The target was the minor tail protein from Actinomycetes.

Target sequence: MPSRSGGQEWVQTGPLTFSHTLTGANNVYEKVSEVPALTIPFPGVWEISYHARTATYPTANTALWVTTALFKNGGLIPGSEALSGLLTSNVPGTQNTIGQTVTDTFAAGDAVTLHAFRIGQAGTAAVYSNSDGRTTVTAHWVSPT

Starting binder sequence: MVDEFIDFIKEMVERVRGAEDPMAELTDELDELADAYQELMAREPDEDIEVDIVMQGGRLRITVTIDDDDEEELTA

Every structure here was computed rather than measured, and every verdict on binding is a prediction drawn from a modeled interface.

## Mutant 1: positions 26 and 37

The first mutant changed the binder's leucine 26 to tryptophan and tyrosine 37 to tryptophan, and predicted binding was much weaker. Both sat on the binder's second helix. Leu26 had rested against target Leu83, while Tyr37 had lain against target Asn61, Leu87 and Thr88 and hydrogen-bonded to the backbone of Thr88 and Ser89. The mutant could not be placed reliably on the target, so crowding by the larger rings was only a guess. The starting design remained the current lead.

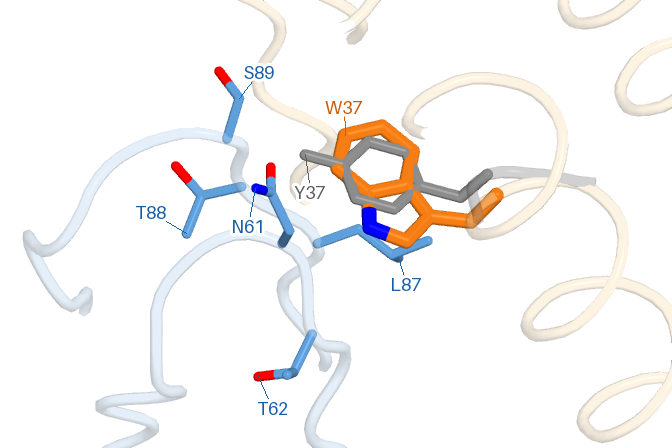
Tyrosine 37 to tryptophan, with the old side chain in gray, the new one in orange, and target residues including Asn61, Leu87 and Thr88 in blue. The close-ups each come from a single predicted structure, whose polar contacts are dashed; a bond that most other predictions lack is treated as absent in the text.

## Mutant 2: positions 37 and 48

Tyrosine 37 to leucine, with aspartate 48 to alanine, gave weaker predicted binding. Leucine still touched target Leu87 but lacked the ring and hydroxyl for tyrosine's other contacts. In a binder loop, Ala48 gave up the hydrogen bonds to target Ser89 and Asn90. Either loss could have mattered.

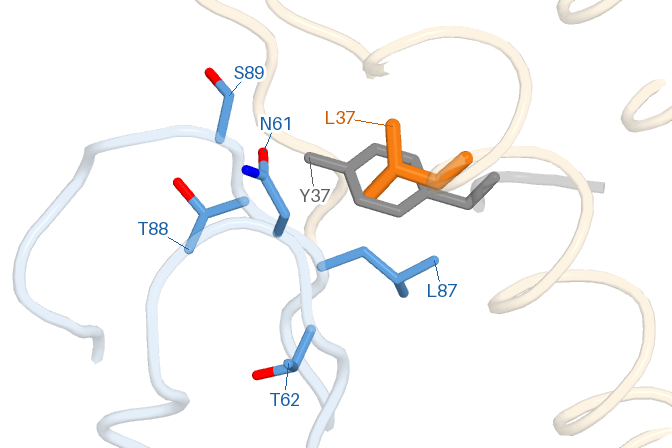
Tyrosine 37 to leucine, beside target Asn61, Leu87 and Thr88.

## Mutant 3: positions 33 and 55

Next came leucine 33 to aspartate and methionine 55 to leucine, and predicted binding was far weaker. Binder residue 33 lost its contact with target Leu87, and nearby Tyr37 lost its hold on target Asn61 and Thr88. On the binder's first strand, residue 55 kept its backbone bond to target Leu83. A charge beside a hydrophobic surface seemed the likelier cause.

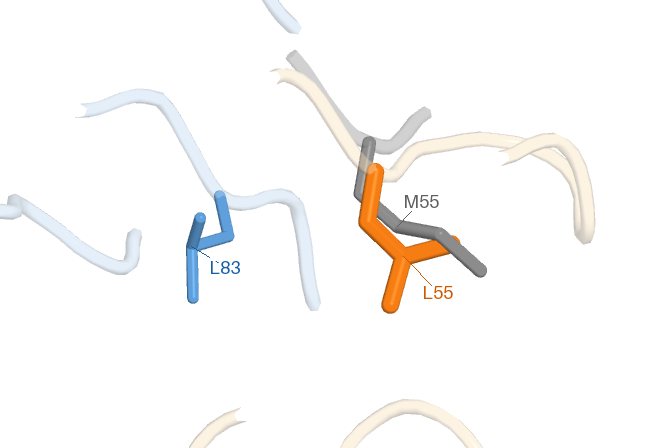
Methionine 55 to leucine, beside target Leu83.

## Mutant 4: positions 27 and 48

With threonine 27 to lysine and aspartate 48 to glutamate, predicted binding was stronger. On the second helix, Thr27 had only grazed target Asn27 and Leu83, whereas the longer, positive lysine formed a salt bridge with target Glu81. That plausibly outweighed the hydrogen bonds to target Ser89 and Asn90 that residue 48 gave up. Both edits were carried forward into the current lead.

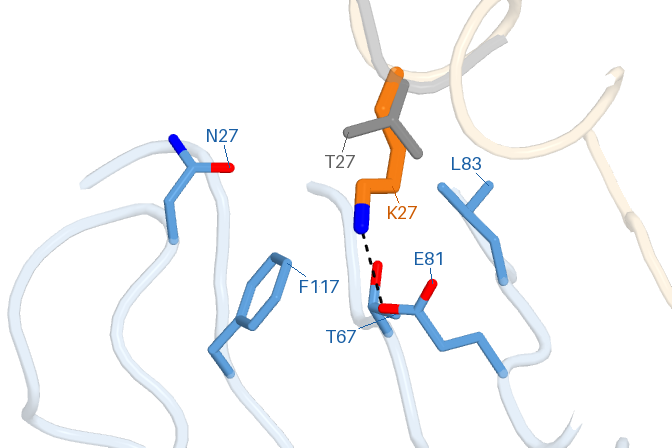
Threonine 27 to lysine, near target Asn27, Glu81 and Leu83.

## Mutant 5: positions 37 and 54

Changing tyrosine 37 to arginine and valine 54 to isoleucine made predicted binding weaker than the current lead's. Arginine reached target Leu87, Thr88 and Ser89 but missed Asn61, while Ile54 kept valine's contact with target Asn96. The disturbance appeared to spread, as binder Leu33 left target Leu87 and binder Ile49 lost its backbone pairing with target Ser89.

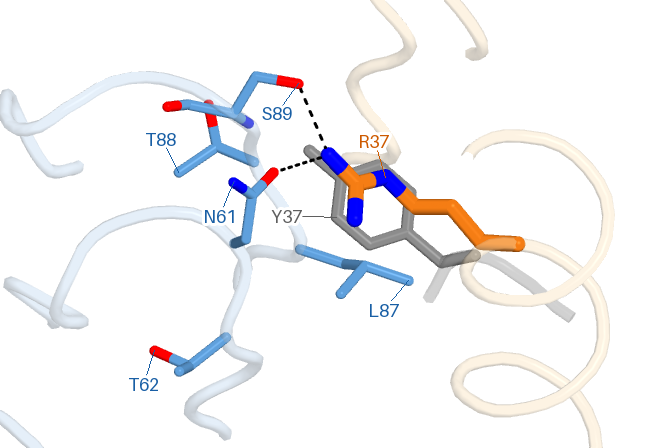
Tyrosine 37 to arginine, with target Leu87, Thr88 and Ser89.

## Mutant 6: positions 37 and 55

This mutant paired tyrosine 37 to tryptophan with methionine 55 to phenylalanine, and its predicted binding was weaker. Tryptophan lay along target Leu87, Thr88 and Ser89 without tyrosine's hydrogen bonds or its contact with target Asn61, suggesting a poorer fit. Phe55 kept the backbone bond to target Leu83, though binder Asp52 lost its bond to target Thr94.

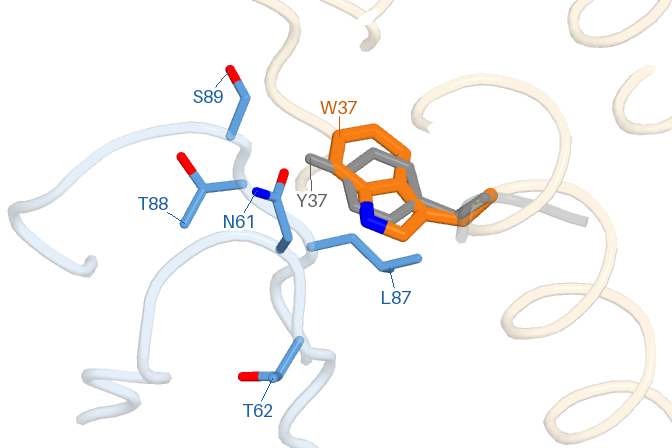
Tyrosine 37 to tryptophan, alongside target Asn61, Leu87 and Ser89.

## Mutant 7: positions 48 and 50

Glutamate 48 to aspartate and glutamate 50 to tyrosine left predicted binding about the same. On the binder strand, residue 50 traded target Leu86 and Val91 for Thr88 and Asn90, hydrogen-bonding to the latter. The restored Asp48 only brushed the target, hinting that Lys27 had driven the earlier gain. Neither edit was kept.

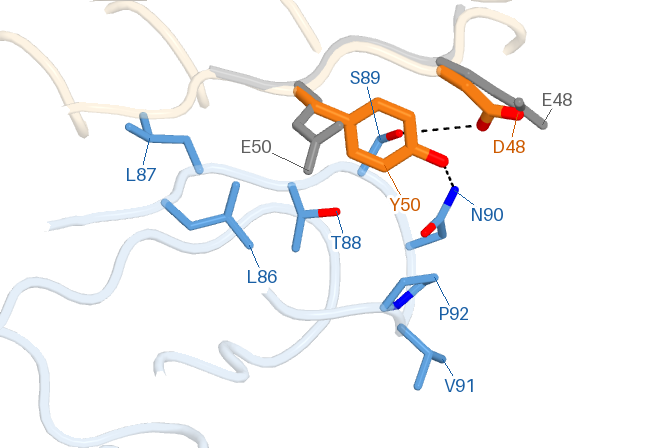
Glutamate 50 to tyrosine and glutamate 48 to aspartate, along target Leu86 through Pro92.

## Mutant 8: positions 30 and 53

After leucine 30 to methionine and isoleucine 53 to alanine, predicted binding was weaker. Both original side chains had touched target Trp65. Met30 still did, but Ala53 kept only its backbone bond to target Gly85, and binder Asp52 lost its bond to target Thr94. Alanine favors strands less than isoleucine does, which may have loosened this stretch.

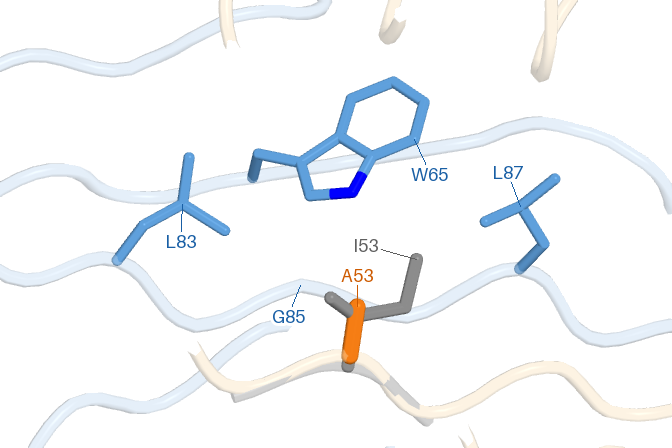
Isoleucine 53 to alanine, near target Trp65 and Gly85.

## Mutant 9: positions 33 and 54

Leucine 33 to tryptophan came with valine 54 to phenylalanine, and predicted binding was much weaker. In the current lead, Leu33 sat against target Trp65 and Leu87, and Val54 against target Asn96. The replacements may have been too bulky, but no trustworthy arrangement of the complex emerged to show it.

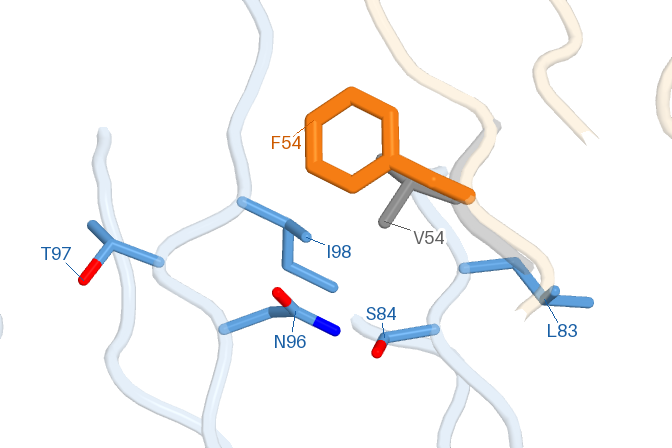
Valine 54 to phenylalanine, near target Ser84, Asn96 and Ile98.

## Mutant 10: positions 37 and 53

For tyrosine 37 to asparagine and isoleucine 53 to histidine, the prediction was weaker binding. Of tyrosine's partners, the short Asn37 retained only target Leu87. His53 stayed against target Trp65 and added a hydrogen bond to it, while binder Asp52 lost its bond to target Thr94. The new bond apparently could not offset the losses.

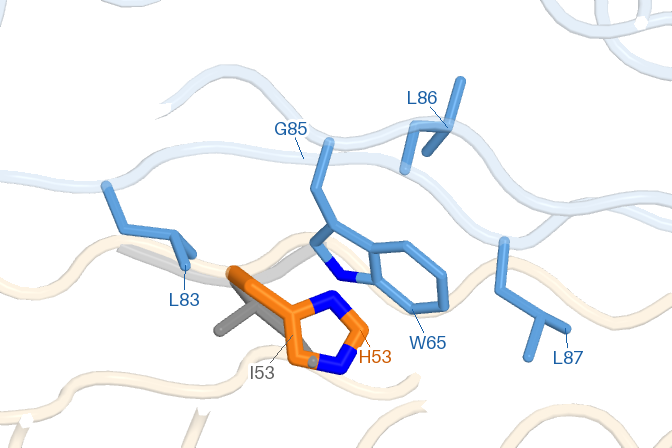
Isoleucine 53 to histidine, beside target Trp65 and Gly85.

## Mutant 11: positions 33 and 49

With leucine 33 to phenylalanine and isoleucine 49 to valine, predicted binding was essentially unchanged. Phenylalanine covered target Trp65 and Leu87 as leucine had. Val49 lost the backbone bonds to target Ser89, and binder Tyr37 its bond to target Thr88; the contacts did not explain why this cost so little. The current lead stayed.

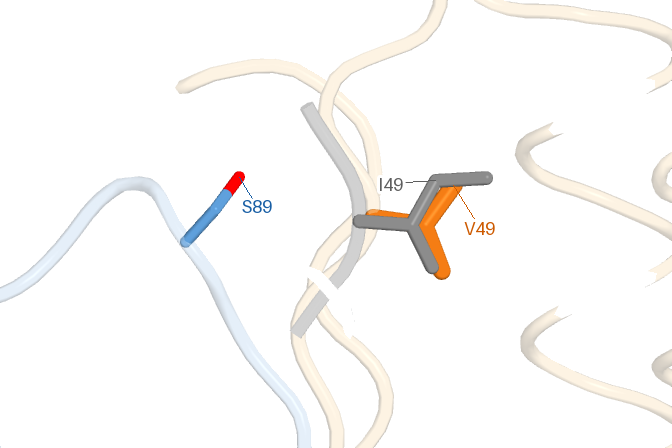
Isoleucine 49 to valine, next to target Ser89.

## Mutant 12: positions 23 and 26

Methionine 23 to tryptophan and leucine 26 to histidine made predicted binding far weaker. Trp23 kept methionine's contacts with target Glu81, Ala82 and Leu83 and added Thr67. However, the more polar His26 no longer held target Leu83, and binder Lys27 lost its salt bridge to target Glu81. Together those losses probably loosened this end of the helix.

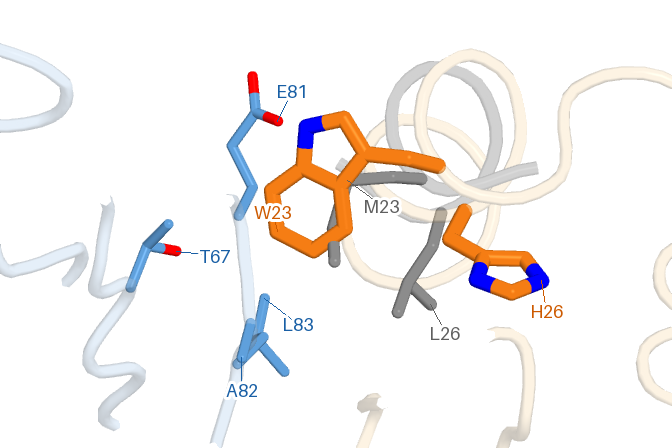
Methionine 23 to tryptophan and leucine 26 to histidine, with target Thr67, Glu81, Ala82 and Leu83.

## Mutant 13: positions 33 and 53

Leucine 33 to phenylalanine came this time with isoleucine 53 to threonine, and predicted binding was much stronger. Phe33 kept the contacts with target Trp65 and Leu87. Thr53 gave up target Trp65 but retained its backbone bond to target Gly85, and binder Leu30 newly reached target Ile119.

Threonine is branched like isoleucine and suits a strand, yet is smaller, so it perhaps preserved the pairing while leaving room for the ring. Phe33 had brought no gain alongside Val49, which pointed to Thr53 or the combination, though the contacts hardly explained so large a change. This mutant became the current lead.

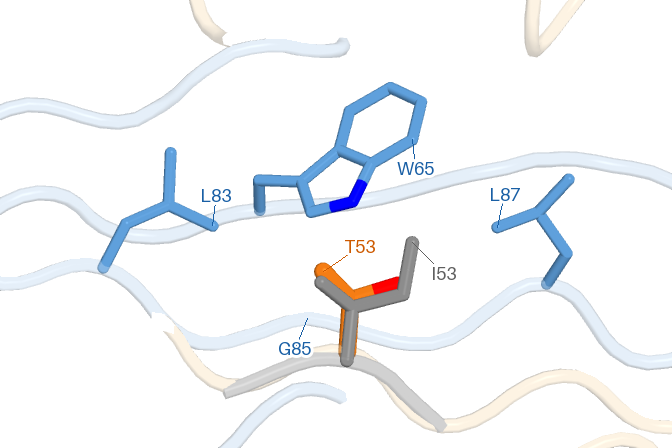
Isoleucine 53 to threonine, near target Trp65, Gly85 and Leu87.

## Mutant 14: positions 26 and 56

Leucine 26 to phenylalanine and glutamine 56 to valine gave weaker predicted binding than the current lead. Phe26 still met target Leu83, and Val56 still met target Ile98. But valine's nonpolar side chain could not hydrogen-bond to the backbone of target Gly99, and binder Gly57 lost its bond to target Gln100, likely freeing this end of the strand.

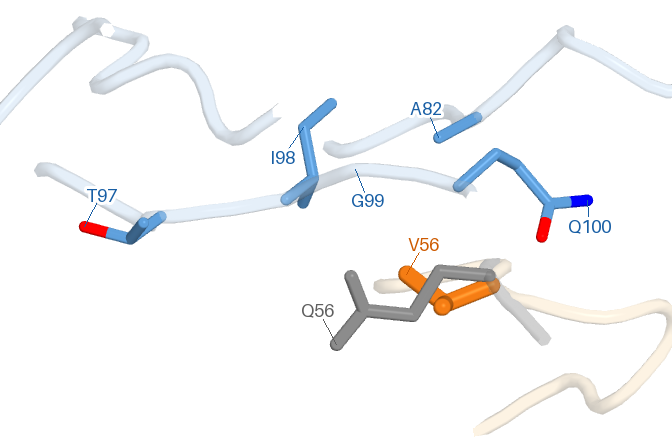
Glutamine 56 to valine, beside target Ile98, Gly99 and Gln100.

## Mutant 15: positions 12 and 37

After methionine 12 to leucine and tyrosine 37 to phenylalanine, predicted binding held roughly level. Residue 12, on the binder's first helix, made no lasting target contact in either form. Phe37 lost the hydroxyl's hydrogen bonds but still lay against target Asn61, Leu87 and Thr88. This suggested that the ring's fit mattered more than those bonds.

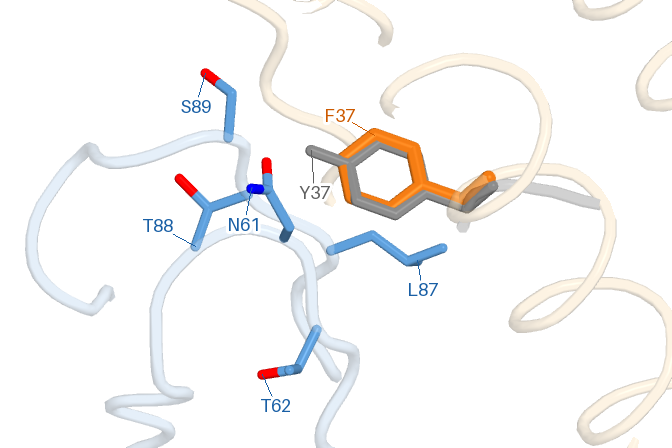
Tyrosine 37 to phenylalanine, with target Asn61, Leu87 and Thr88.

## Mutant 16: positions 31 and 55

The next edits were aspartate 31 to proline and methionine 55 to phenylalanine, and predicted binding was far weaker. Asp31 had made no consistent target contact, while Met55 had paired with the backbone of target Leu83. The mutant found no dependable placement. Proline may have disrupted the second helix, although Phe55 had also appeared in an earlier losing mutant.

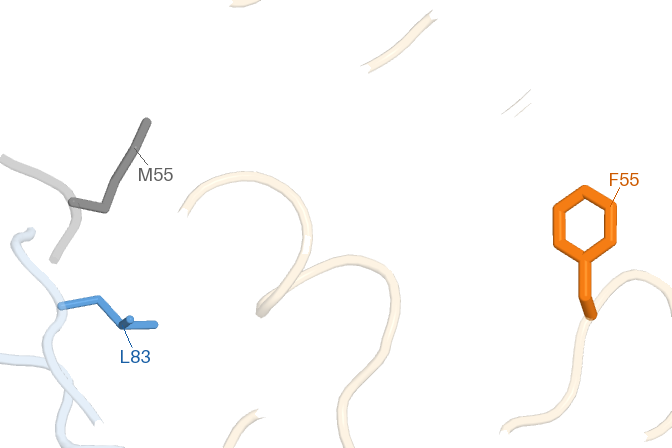
Methionine 55 to phenylalanine near target Leu83, with the mutant overlaid on the earlier design's pose.

## Mutant 17: positions 30 and 38

Leucine 30 to phenylalanine and glutamine 38 to leucine made little difference to predicted binding. Phe30 kept target Trp65 and Ile119 and added Ala63 and Gly120, while residue 38 stayed at the fringe. Elsewhere, binder Ala34 left target Trp65 and binder Val51 lost its packing against target Leu87, so gains and losses may have canceled. The edits were not retained.

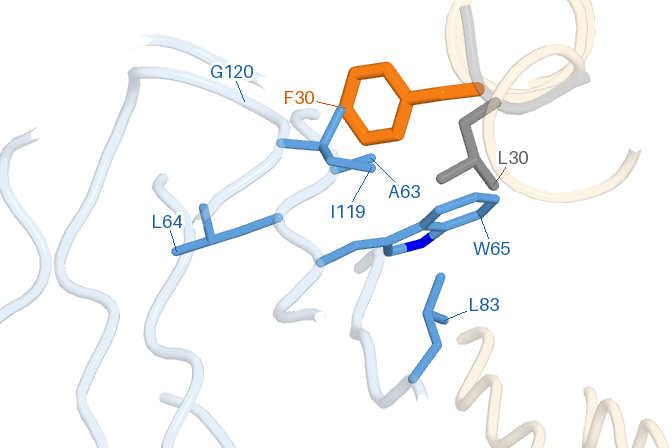
Leucine 30 to phenylalanine, among target Ala63, Trp65, Ile119 and Gly120.

## Mutant 18: positions 49 and 52

With isoleucine 49 to valine and aspartate 52 to glutamine, predicted binding was about the same. Val49 remained hydrogen-bonded to target Ser89 but no longer paired with its backbone, and Gln52 lost aspartate's bonds to target Thr94 and Asn96. These bonds therefore seemed dispensable here. The current lead was unchanged.

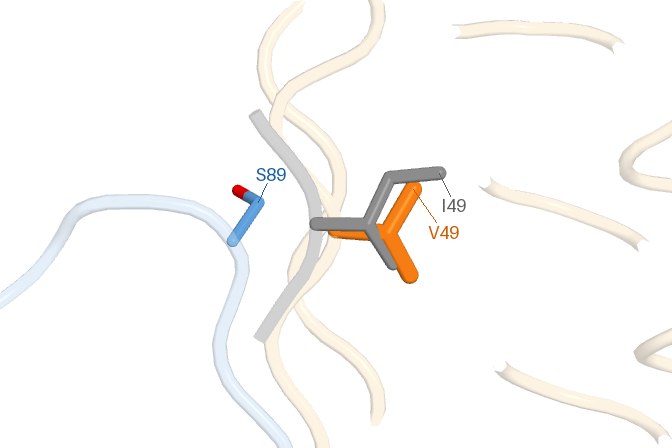
Isoleucine 49 to valine, beside target Ser89.

## Mutant 19: positions 37 and 49

Changing tyrosine 37 to glutamate and isoleucine 49 to arginine left predicted binding much weaker. Glu37 touched only target Leu87, whereas Arg49 preserved the backbone bonds to target Ser89. Binder Ala34 and Val54 also parted from target Trp65 and Asn96, respectively. Trading a well-fitted ring for a negative charge was the more plausible cause.

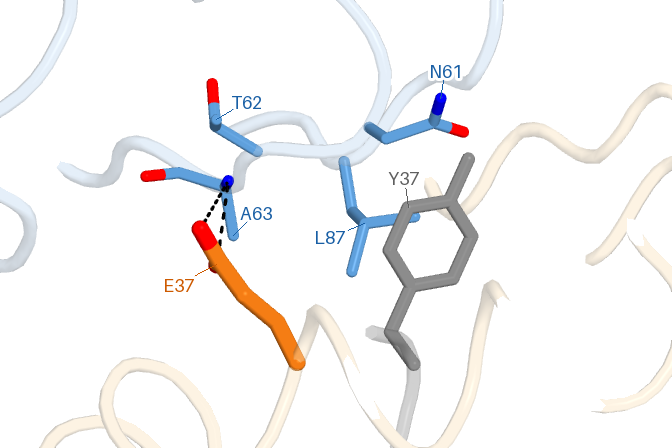
Tyrosine 37 to glutamate near target Asn61 and Leu87, with the old binder overlaid on the new pose.

## What the predictions favored

The best design overall was mutant 13, with much stronger predicted binding than the start. It carried threonine 27 to lysine, leucine 33 to phenylalanine, aspartate 48 to glutamate and isoleucine 53 to threonine.

Final binder sequence: MVDEFIDFIKEMVERVRGAEDPMAELKDELDEFADAYQELMAREPDEEIEVDTVMQGGRLRITVTIDDDDEEELTA

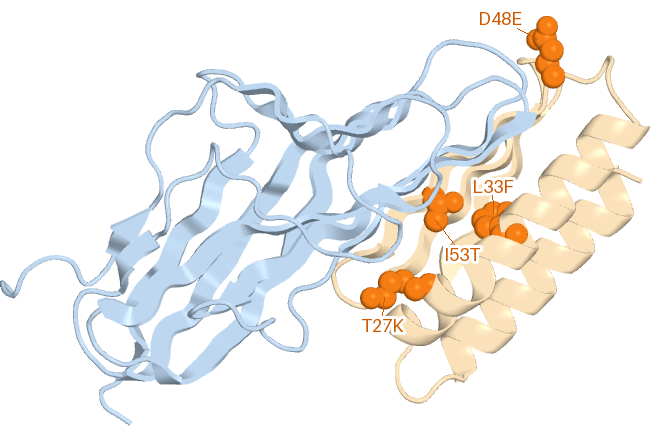
The whole final complex, with the target pale blue, the binder pale orange, and side chains that differ from the start as orange spheres.

The predictions favored a binder that paired a strand with the target and laid a helix over the adjoining hydrophobic surface. Because edits came in pairs, the preferences at single positions remained inferences. Binder residues 49, 51, 53 and 55 bonded through their backbones to target Ser89, Leu87, Gly85 and Leu83. A small, branched threonine at 53 did best, in company with Phe33, and position 56 appeared to want a polar side chain able to reach the backbone of target Gly99.

On the helix, the favored pattern was hydrophobic side chains at 23 and 26 for target Leu83, and at 30, 33 and 34 for the surface around target Trp65 and Leu87. A lysine at 27 complemented target Glu81, and position 37 did best with tyrosine or phenylalanine. Binder positions 48, 50 and 52 were more forgiving. The predictions argued against negative charges at 33 or 37, proline within the helix, and oversized tryptophans along its contact face.